Researcher: The target is mammalian ependymin-related protein 1, from Heteromyidae.

Target sequence: MPGRDPPRVARGLPGAWLLLLGALGVLGAAGAPGAPRPCQAPQQWEGRQVVFEQRSGRNSRALLAYDGPGRRVRVLDERKALIPCKRLFEYILLYKEGVMFQIEQATKQCSKISLTEPWDPLDIPQNSTFEDEYSIGGPQEQITVQEWSDRKSARSYETWIGVYTAKDCYPVQETFIRNYSVVLSTRFFDLQLGIKDPSVFTPPSTCQMAQLEKMSEDCSW

Starting binder: MRRFGITDEFFAAFQMVYILNIKDREEARKRAREFVERMDKEILEELREKYPEKFEELMELYR

Co-folded model of the target and the binder:
Amino acid sequence: MPGRDPPRVARGLPGAWLLLLGALGVLGAAGAPGAPRPCQAPQQWEGRQVVFEQRSGRNSRALLAYDGPGRRVRVLDERKALIPCKRLFEYILLYKEGVMFQIEQATKQCSKISLTEPWDPLDIPQNSTFEDEYSIGGPQEQITVQEWSDRKSARSYETWIGVYTAKDCYPVQETFIRNYSVVLSTRFFDLQLGIKDPSVFTPPSTCQMAQLEKMSEDCSW
Amino acid sequence: MRRFGITDEFFAAFQMVYILNIKDREEARKRAREFVERMDKEILEELREKYPEKFEELMELYR
Repeated sequence: MPGRDPPRVARGLPGAWLLLLGALGVLGAAGAPGAPRPCQAPQQWEGRQVVFEQRSGRNSRALLAYDGPGRRVRVLDERKALIPCKRLFEYILLYKEGVMFQIEQATKQCSKISLTEPWDPLDIPQNSTFEDEYSIGGPQEQITVQEWSDRKSARSYETWIGVYTAKDCYPVQETFIRNYSVVLSTRFFDLQLGIKDPSVFTPPSTCQMAQLEKMSEDCSW
Repeated sequence: MRRFGITDEFFAAFQMVYILNIKDREEARKRAREFVERMDKEILEELREKYPEKFEELMELYR
């Protein structure tokens, strides 16, 4: 079991007094049991996401490939049945290289710009506050989840709220709040561990050519 | 912010890059004016902070 405390030592030493205080801590479990520690989310996975952004009302659905160790993310827009002419993009975010790409799915036209945001892993921050553990779903279909919050950005009035599955620590939802308003809400679903095809993080050859062609205006949103 | 969803700022950054790379200068100026006049002011300020050189080029097209 990872994270186990080392064995306690003999009582005849000053450390033995500390061990006795540790035993008193166990005896006083009603006094101050530790909050659960944040679980570690999967480091590599594929799934789907829906992102709602309050400013624009944008509600974007996409396939997501997440490679934590490689600090790489690929976002592939999904078609919405009710918007037949929406332009669909693929995004490749390479944090180690400090660049990101946007590729139009229909034309493969590519744009590249520097990626100025620091890497922020899709995980529960270690200093997060445990809020609650509860089930979602009805009596015959329940999944136990844990809710966490991070208010370290309180001086800028930012709060993160995350919901993760209790057993396997899969992300379910997160919410960013700034100035007492929800700024961004993301739902995650259909997660599968691992990256089936790592080449999804390699920009297509059109991203190396400098010539830009006029973008199609027929399906702009 | 913590996320990998494509936000309005990310989308706007790519639109700016596209406009700057239009070879036809008259078309580029037209697109720049449409972009600056229609874009949310907070997003324009974020583009100026994050991409100051590209944003200056965009504003030169706008004017």

Modeller: All structures and binding outcomes here are computed predictions, not laboratory measurements.

Researcher: How would you describe the impact of changing the binder's Ile6 to Leu and Lys54 to Tyr?

Modeller: Negative, by prediction. In the binder's opening loop, Leu6 keeps the target's Tyr91 but loses its Val75, perhaps because leucine branches differently. Position 54, in helix 4, meets target Ile113 either way. The starting design remains the current lead.

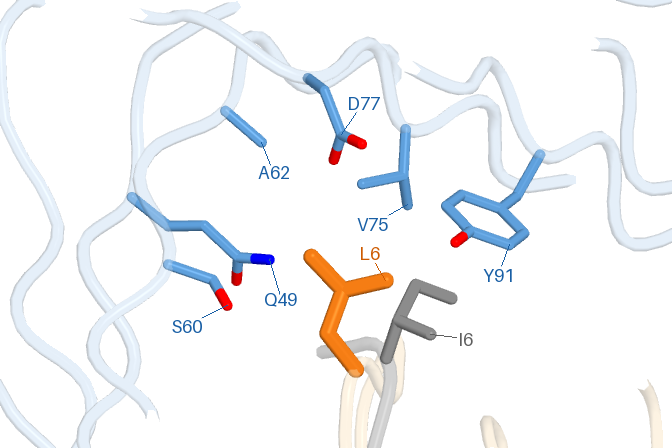
Binder Ile6 to Leu, with the old side chain gray, the new one orange, and target residues including Val75 and Tyr91 blue. The close-ups each come from a single predicted structure, whose polar contacts are dashed; a bond that most other predictions lack is treated as absent in the text.

Researcher: Is Phe4 to Tyr with Lys replacing Tyr18 favourable or unfavourable?

Modeller: Favourable in the predictions, so both carry forward. Binder Tyr4 keeps the ring's contacts with target Tyr66, Val73, Tyr95, Trp119 and Leu122, adding a hydrogen bond to Asp120's backbone. In helix 1, Lys18 leaves target Lys214 and Met215 for Glu213 and a hydrogen bond with Gln102, despite nearing positive Arg87. Either new bond could contribute.

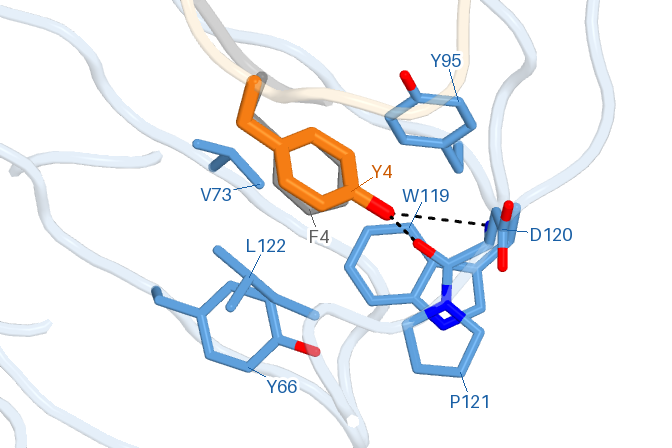
Phe4 to Tyr among target Tyr66, Val73, Trp119 and Asp120.

Researcher: Is Asp8 to Gly likely to hurt the interaction?

Modeller: Yes, it is predicted to hurt, so Asp8 stays. Glycine at this helix 1 position keeps the backbone hydrogen bond to target Glu53, but loses the hydrogen bond to Ser56 and salt bridge to Arg58. Those apparently outweigh any repulsion between aspartate and Glu53.

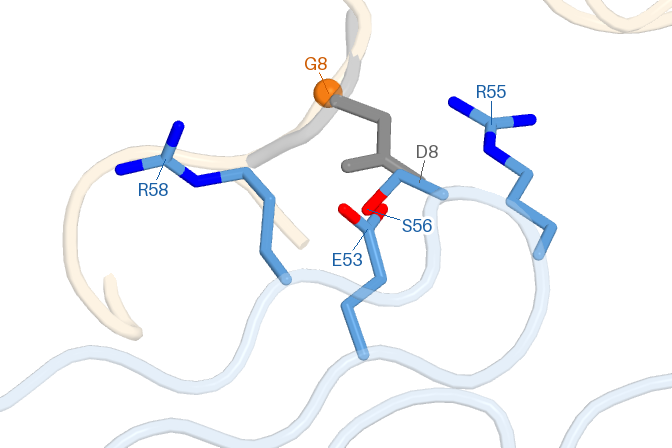
Asp8 to Gly beside target Glu53, Ser56 and Arg58.

Researcher: Would Phe11 to Lys be a step backward?

Modeller: No, a predicted step forward, and it joins the current lead. This helix 1 position gives up target Phe89 and puts a positive charge near Arg58, which doesn't explain a gain. Elsewhere, binder Lys18 picks up target Ser111.

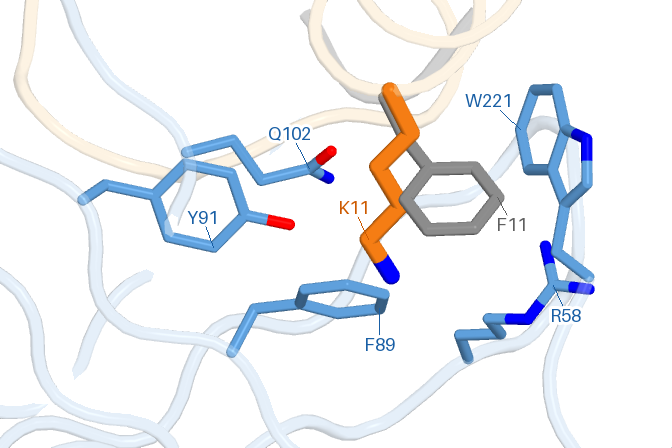
Phe11 to Lys near target Arg58 and Phe89.

Researcher: If we introduce Ala12 to Leu, should we expect improvement?

Modeller: No, expect a large decline. Ala12, in helix 1, has no lasting target contact, and leucine only grazes target Arg55. Binder Asp8 loses its salt bridge to target Arg58, suggesting that the bulk shifts neighbouring residues. Alanine stays.

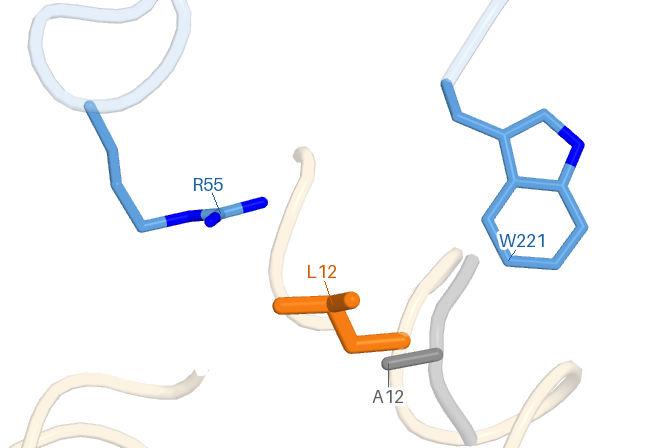
Ala12 to Leu with target Arg55 and Trp221.

Researcher: What is the impact of Tyr4 to Lys with Lys50 to Glu?

Modeller: Negative, as modelled, so neither is kept. Lys4 abandons tyrosine's largely hydrophobic pocket and merely brushes target Leu184. In helix 3, Glu50 hydrogen-bonds to target Thr116 but turns a salt bridge with Glu117 into a meeting of like charges. Either change could be responsible.

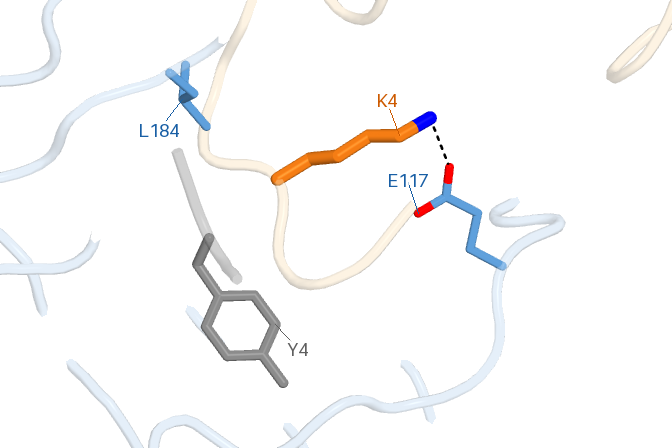
Tyr4 to Lys, with the old binder overlaid on the new pose and target Glu117 and Leu184 shown.

Researcher: Is Lys18 to Arg favourable or unfavourable?

Modeller: Neither; the prediction looks neutral. Both positive side chains hydrogen-bond to target Gln102 and lie near Arg87, though arginine loses the contact with Ser111. The current lead keeps lysine.

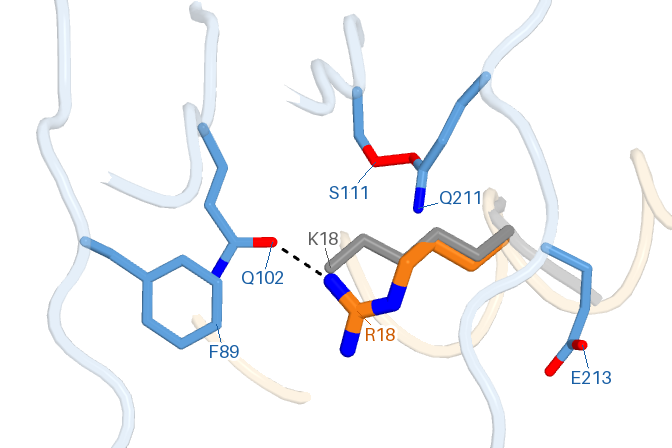
Lys18 to Arg near target Gln102 and Ser111.

Researcher: Are Ile6 to Phe and Phe10 to His likely to hurt?

Modeller: Yes, badly, according to the prediction. Binder Phe6 keeps target Val75 but loses Tyr91, while His10, in helix 1, keeps target Met100 and trades Leu93 for Ile113. Binder Tyr4 also loses target Tyr95 and Trp119, so a bulkier position 6 may displace the loop. Both changes are dropped.

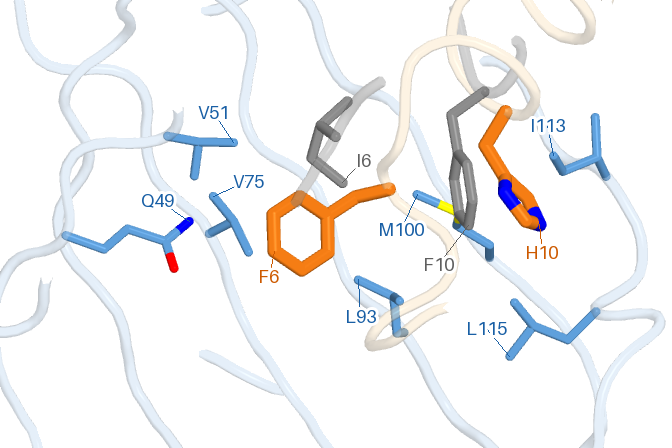
Ile6 to Phe and Phe10 to His with target Val75, Leu93, Met100 and Ile113.

Researcher: Would Ile6 to Val with Ala13 to Glu be a step backward?

Modeller: Yes, predicted binding worsens sharply, and neither stays. Val6 retains isoleucine's partners. In helix 1, Ala13 only skims target Ile113, whereas Glu13 sits near negative Glu117. Binder Tyr51 also loses target Ile113 and its hydrogen bond to Ser114's backbone. Repulsion is plausible, but this round doesn't isolate it.

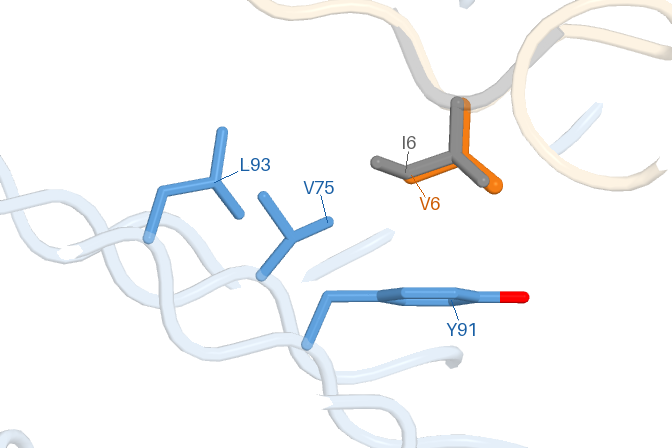
Ile6 to Val beside target Val75, Tyr91 and Leu93.

Researcher: Should we expect improvement from Ala12 to Val and Glu46 to Tyr?

Modeller: No, expect a decline. Binder position 12 still makes no consistent contact. In helix 3, Tyr46 exchanges a salt bridge with target Arg55 for a hydrogen bond to Glu117, and binder Arg3 loses its hold around target Leu122. The lost bridge or extra bulk at 12 may matter. The current lead stands.

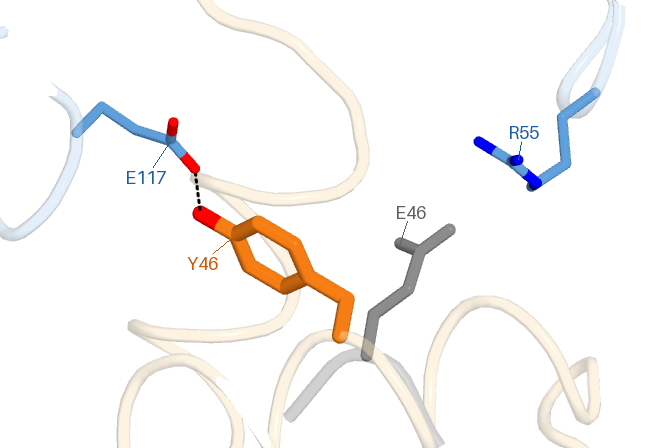
Glu46 to Tyr with target Arg55 and Glu117.

Researcher: How would you describe the impact of Gly5 to Ala with Phe10 to Thr?

Modeller: Positive, by prediction, and both carry forward. In the opening loop, alanine's methyl rests against target Val51, which glycine scarcely reaches. Binder Thr10 keeps target Met100 but loses Leu93. The added hydrophobic contact could explain the gain, though neither change is tested alone.

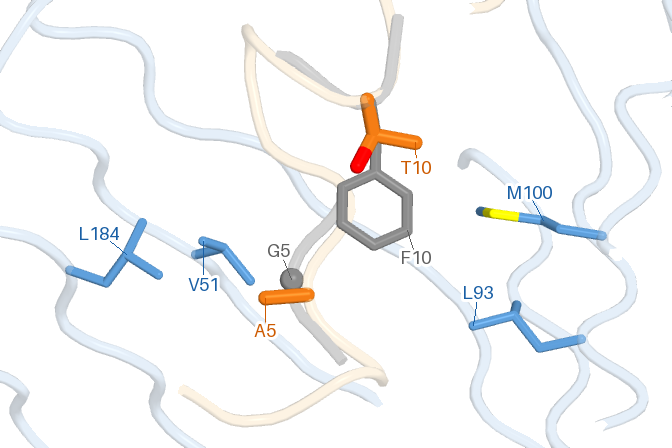
Gly5 to Ala and Phe10 to Thr with target Val51, Leu93 and Met100.

Researcher: Is Lys11 to Asn with Phe14 to Trp favourable or unfavourable?

Modeller: Strongly unfavourable, as computed, so neither stays. Asn11 only grazes target Arg58 and Tyr91. Binder Trp14, in helix 1, keeps phenylalanine's partners, including target Tyr91, Met100 and Ile113, while binder Arg3 loses its salt bridge to target Asp120. The larger ring may shift the binder, but the contacts don't establish that.

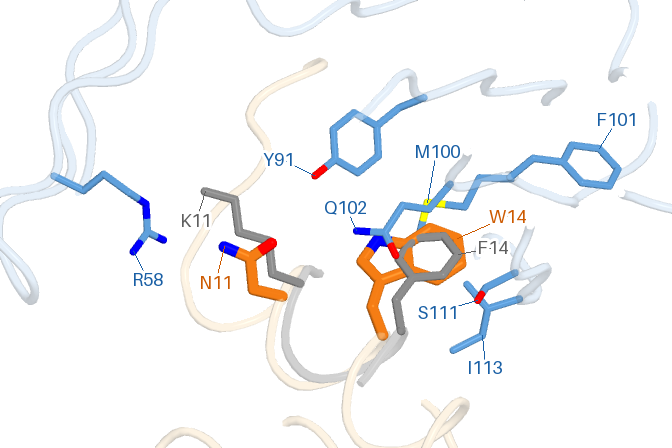
Lys11 to Asn and Phe14 to Trp with target Arg58, Tyr91, Met100 and Ile113.

Researcher: Is Ala5 to Ser likely to hurt?

Modeller: No, the predicted interaction stays about the same. Serine keeps target Val51 and adds a hydrogen bond to Thr186, which may only repay the cost of taking its hydroxyl out of water. Ala5 stays.

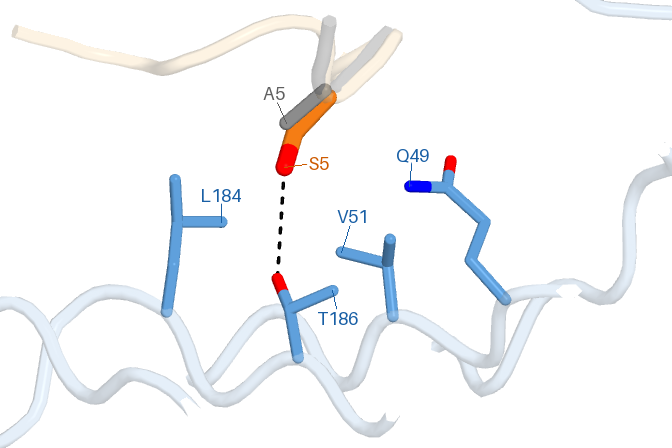
Ala5 to Ser beside target Val51 and Thr186.

Researcher: Would Ile6 to Thr with Arg31 to Glu be a step backward?

Modeller: Yes, modelled binding worsens. Thr6 still meets target Val75 and Tyr91, but brings a polar group to a hydrophobic patch. In helix 2, Glu31 loses arginine's contact with target Met215. Either could be costly, and neither is kept.

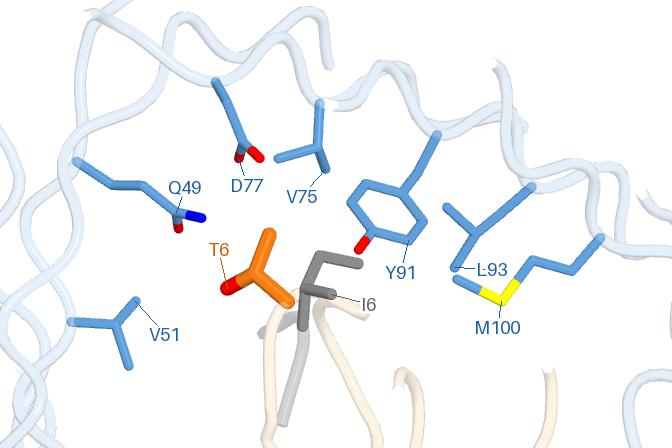
Ile6 to Thr near target Val75 and Tyr91.

Researcher: If we introduce Ile22 to Met, should the binder improve?

Modeller: No, expect no meaningful change. This loop isoleucine only brushes target Glu213, and methionine finds no regular partner, so little seems at stake. Ile22 stays.

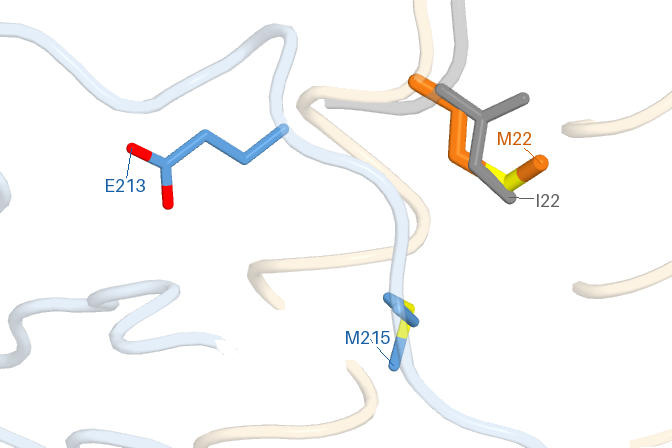
Ile22 to Met with target Glu213 and Met215.

Researcher: Which design comes out best overall?

Modeller: The one carrying Phe4 to Tyr, Gly5 to Ala, Phe10 to Thr, Phe11 to Lys and Tyr18 to Lys. Its interface is confidently predicted and ranks far above the starting one.

Final binder: MRRYAITDETKAAFQMVKILNIKDREEARKRAREFVERMDKEILEELREKYPEKFEELMELYR

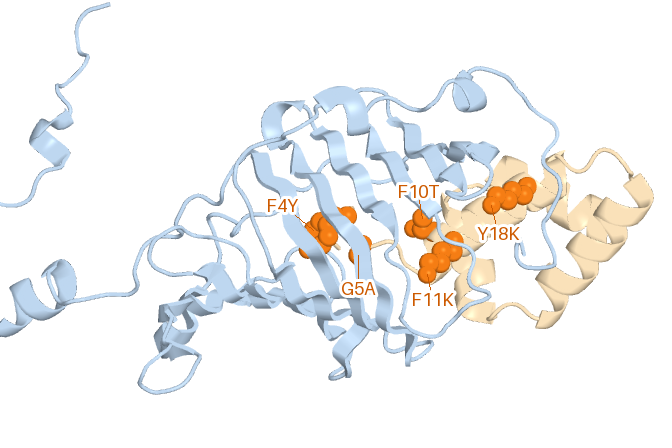
The whole final complex, with the target pale blue, the binder pale orange and the changed side chains as orange spheres.

Researcher: What does this target want from a binder?

Modeller: The predictions favour an opening loop fitted to hydrophobic surfaces: aromatic Tyr4 against target Val73 and Leu122, small alanine or serine at 5 against target Val51, and Ile6 against target Val75 and Tyr91. Every replacement for Ile6 fares worse, though always alongside another change.

In helix 1, single changes support Asp8, paired with target Ser56 and Arg58, lysine over phenylalanine at 11, and small Ala12. The favoured design also sets Thr10 against target Met100, Phe14 across the target's strands, and a long hydrogen-bond donor, lysine or arginine, at 18 beside target Gln102. Further along, binder Glu42 and Glu46 pair with target Arg55, binder Lys50 with target Glu117, and binder Tyr51 with the backbone of target Ser114.

The predictions argue against glycine at binder position 8 and bulk at 12. Less certainly, because the changes come in pairs, they disfavour lysine at 4, tryptophan at 14, and acidic side chains facing target Glu117.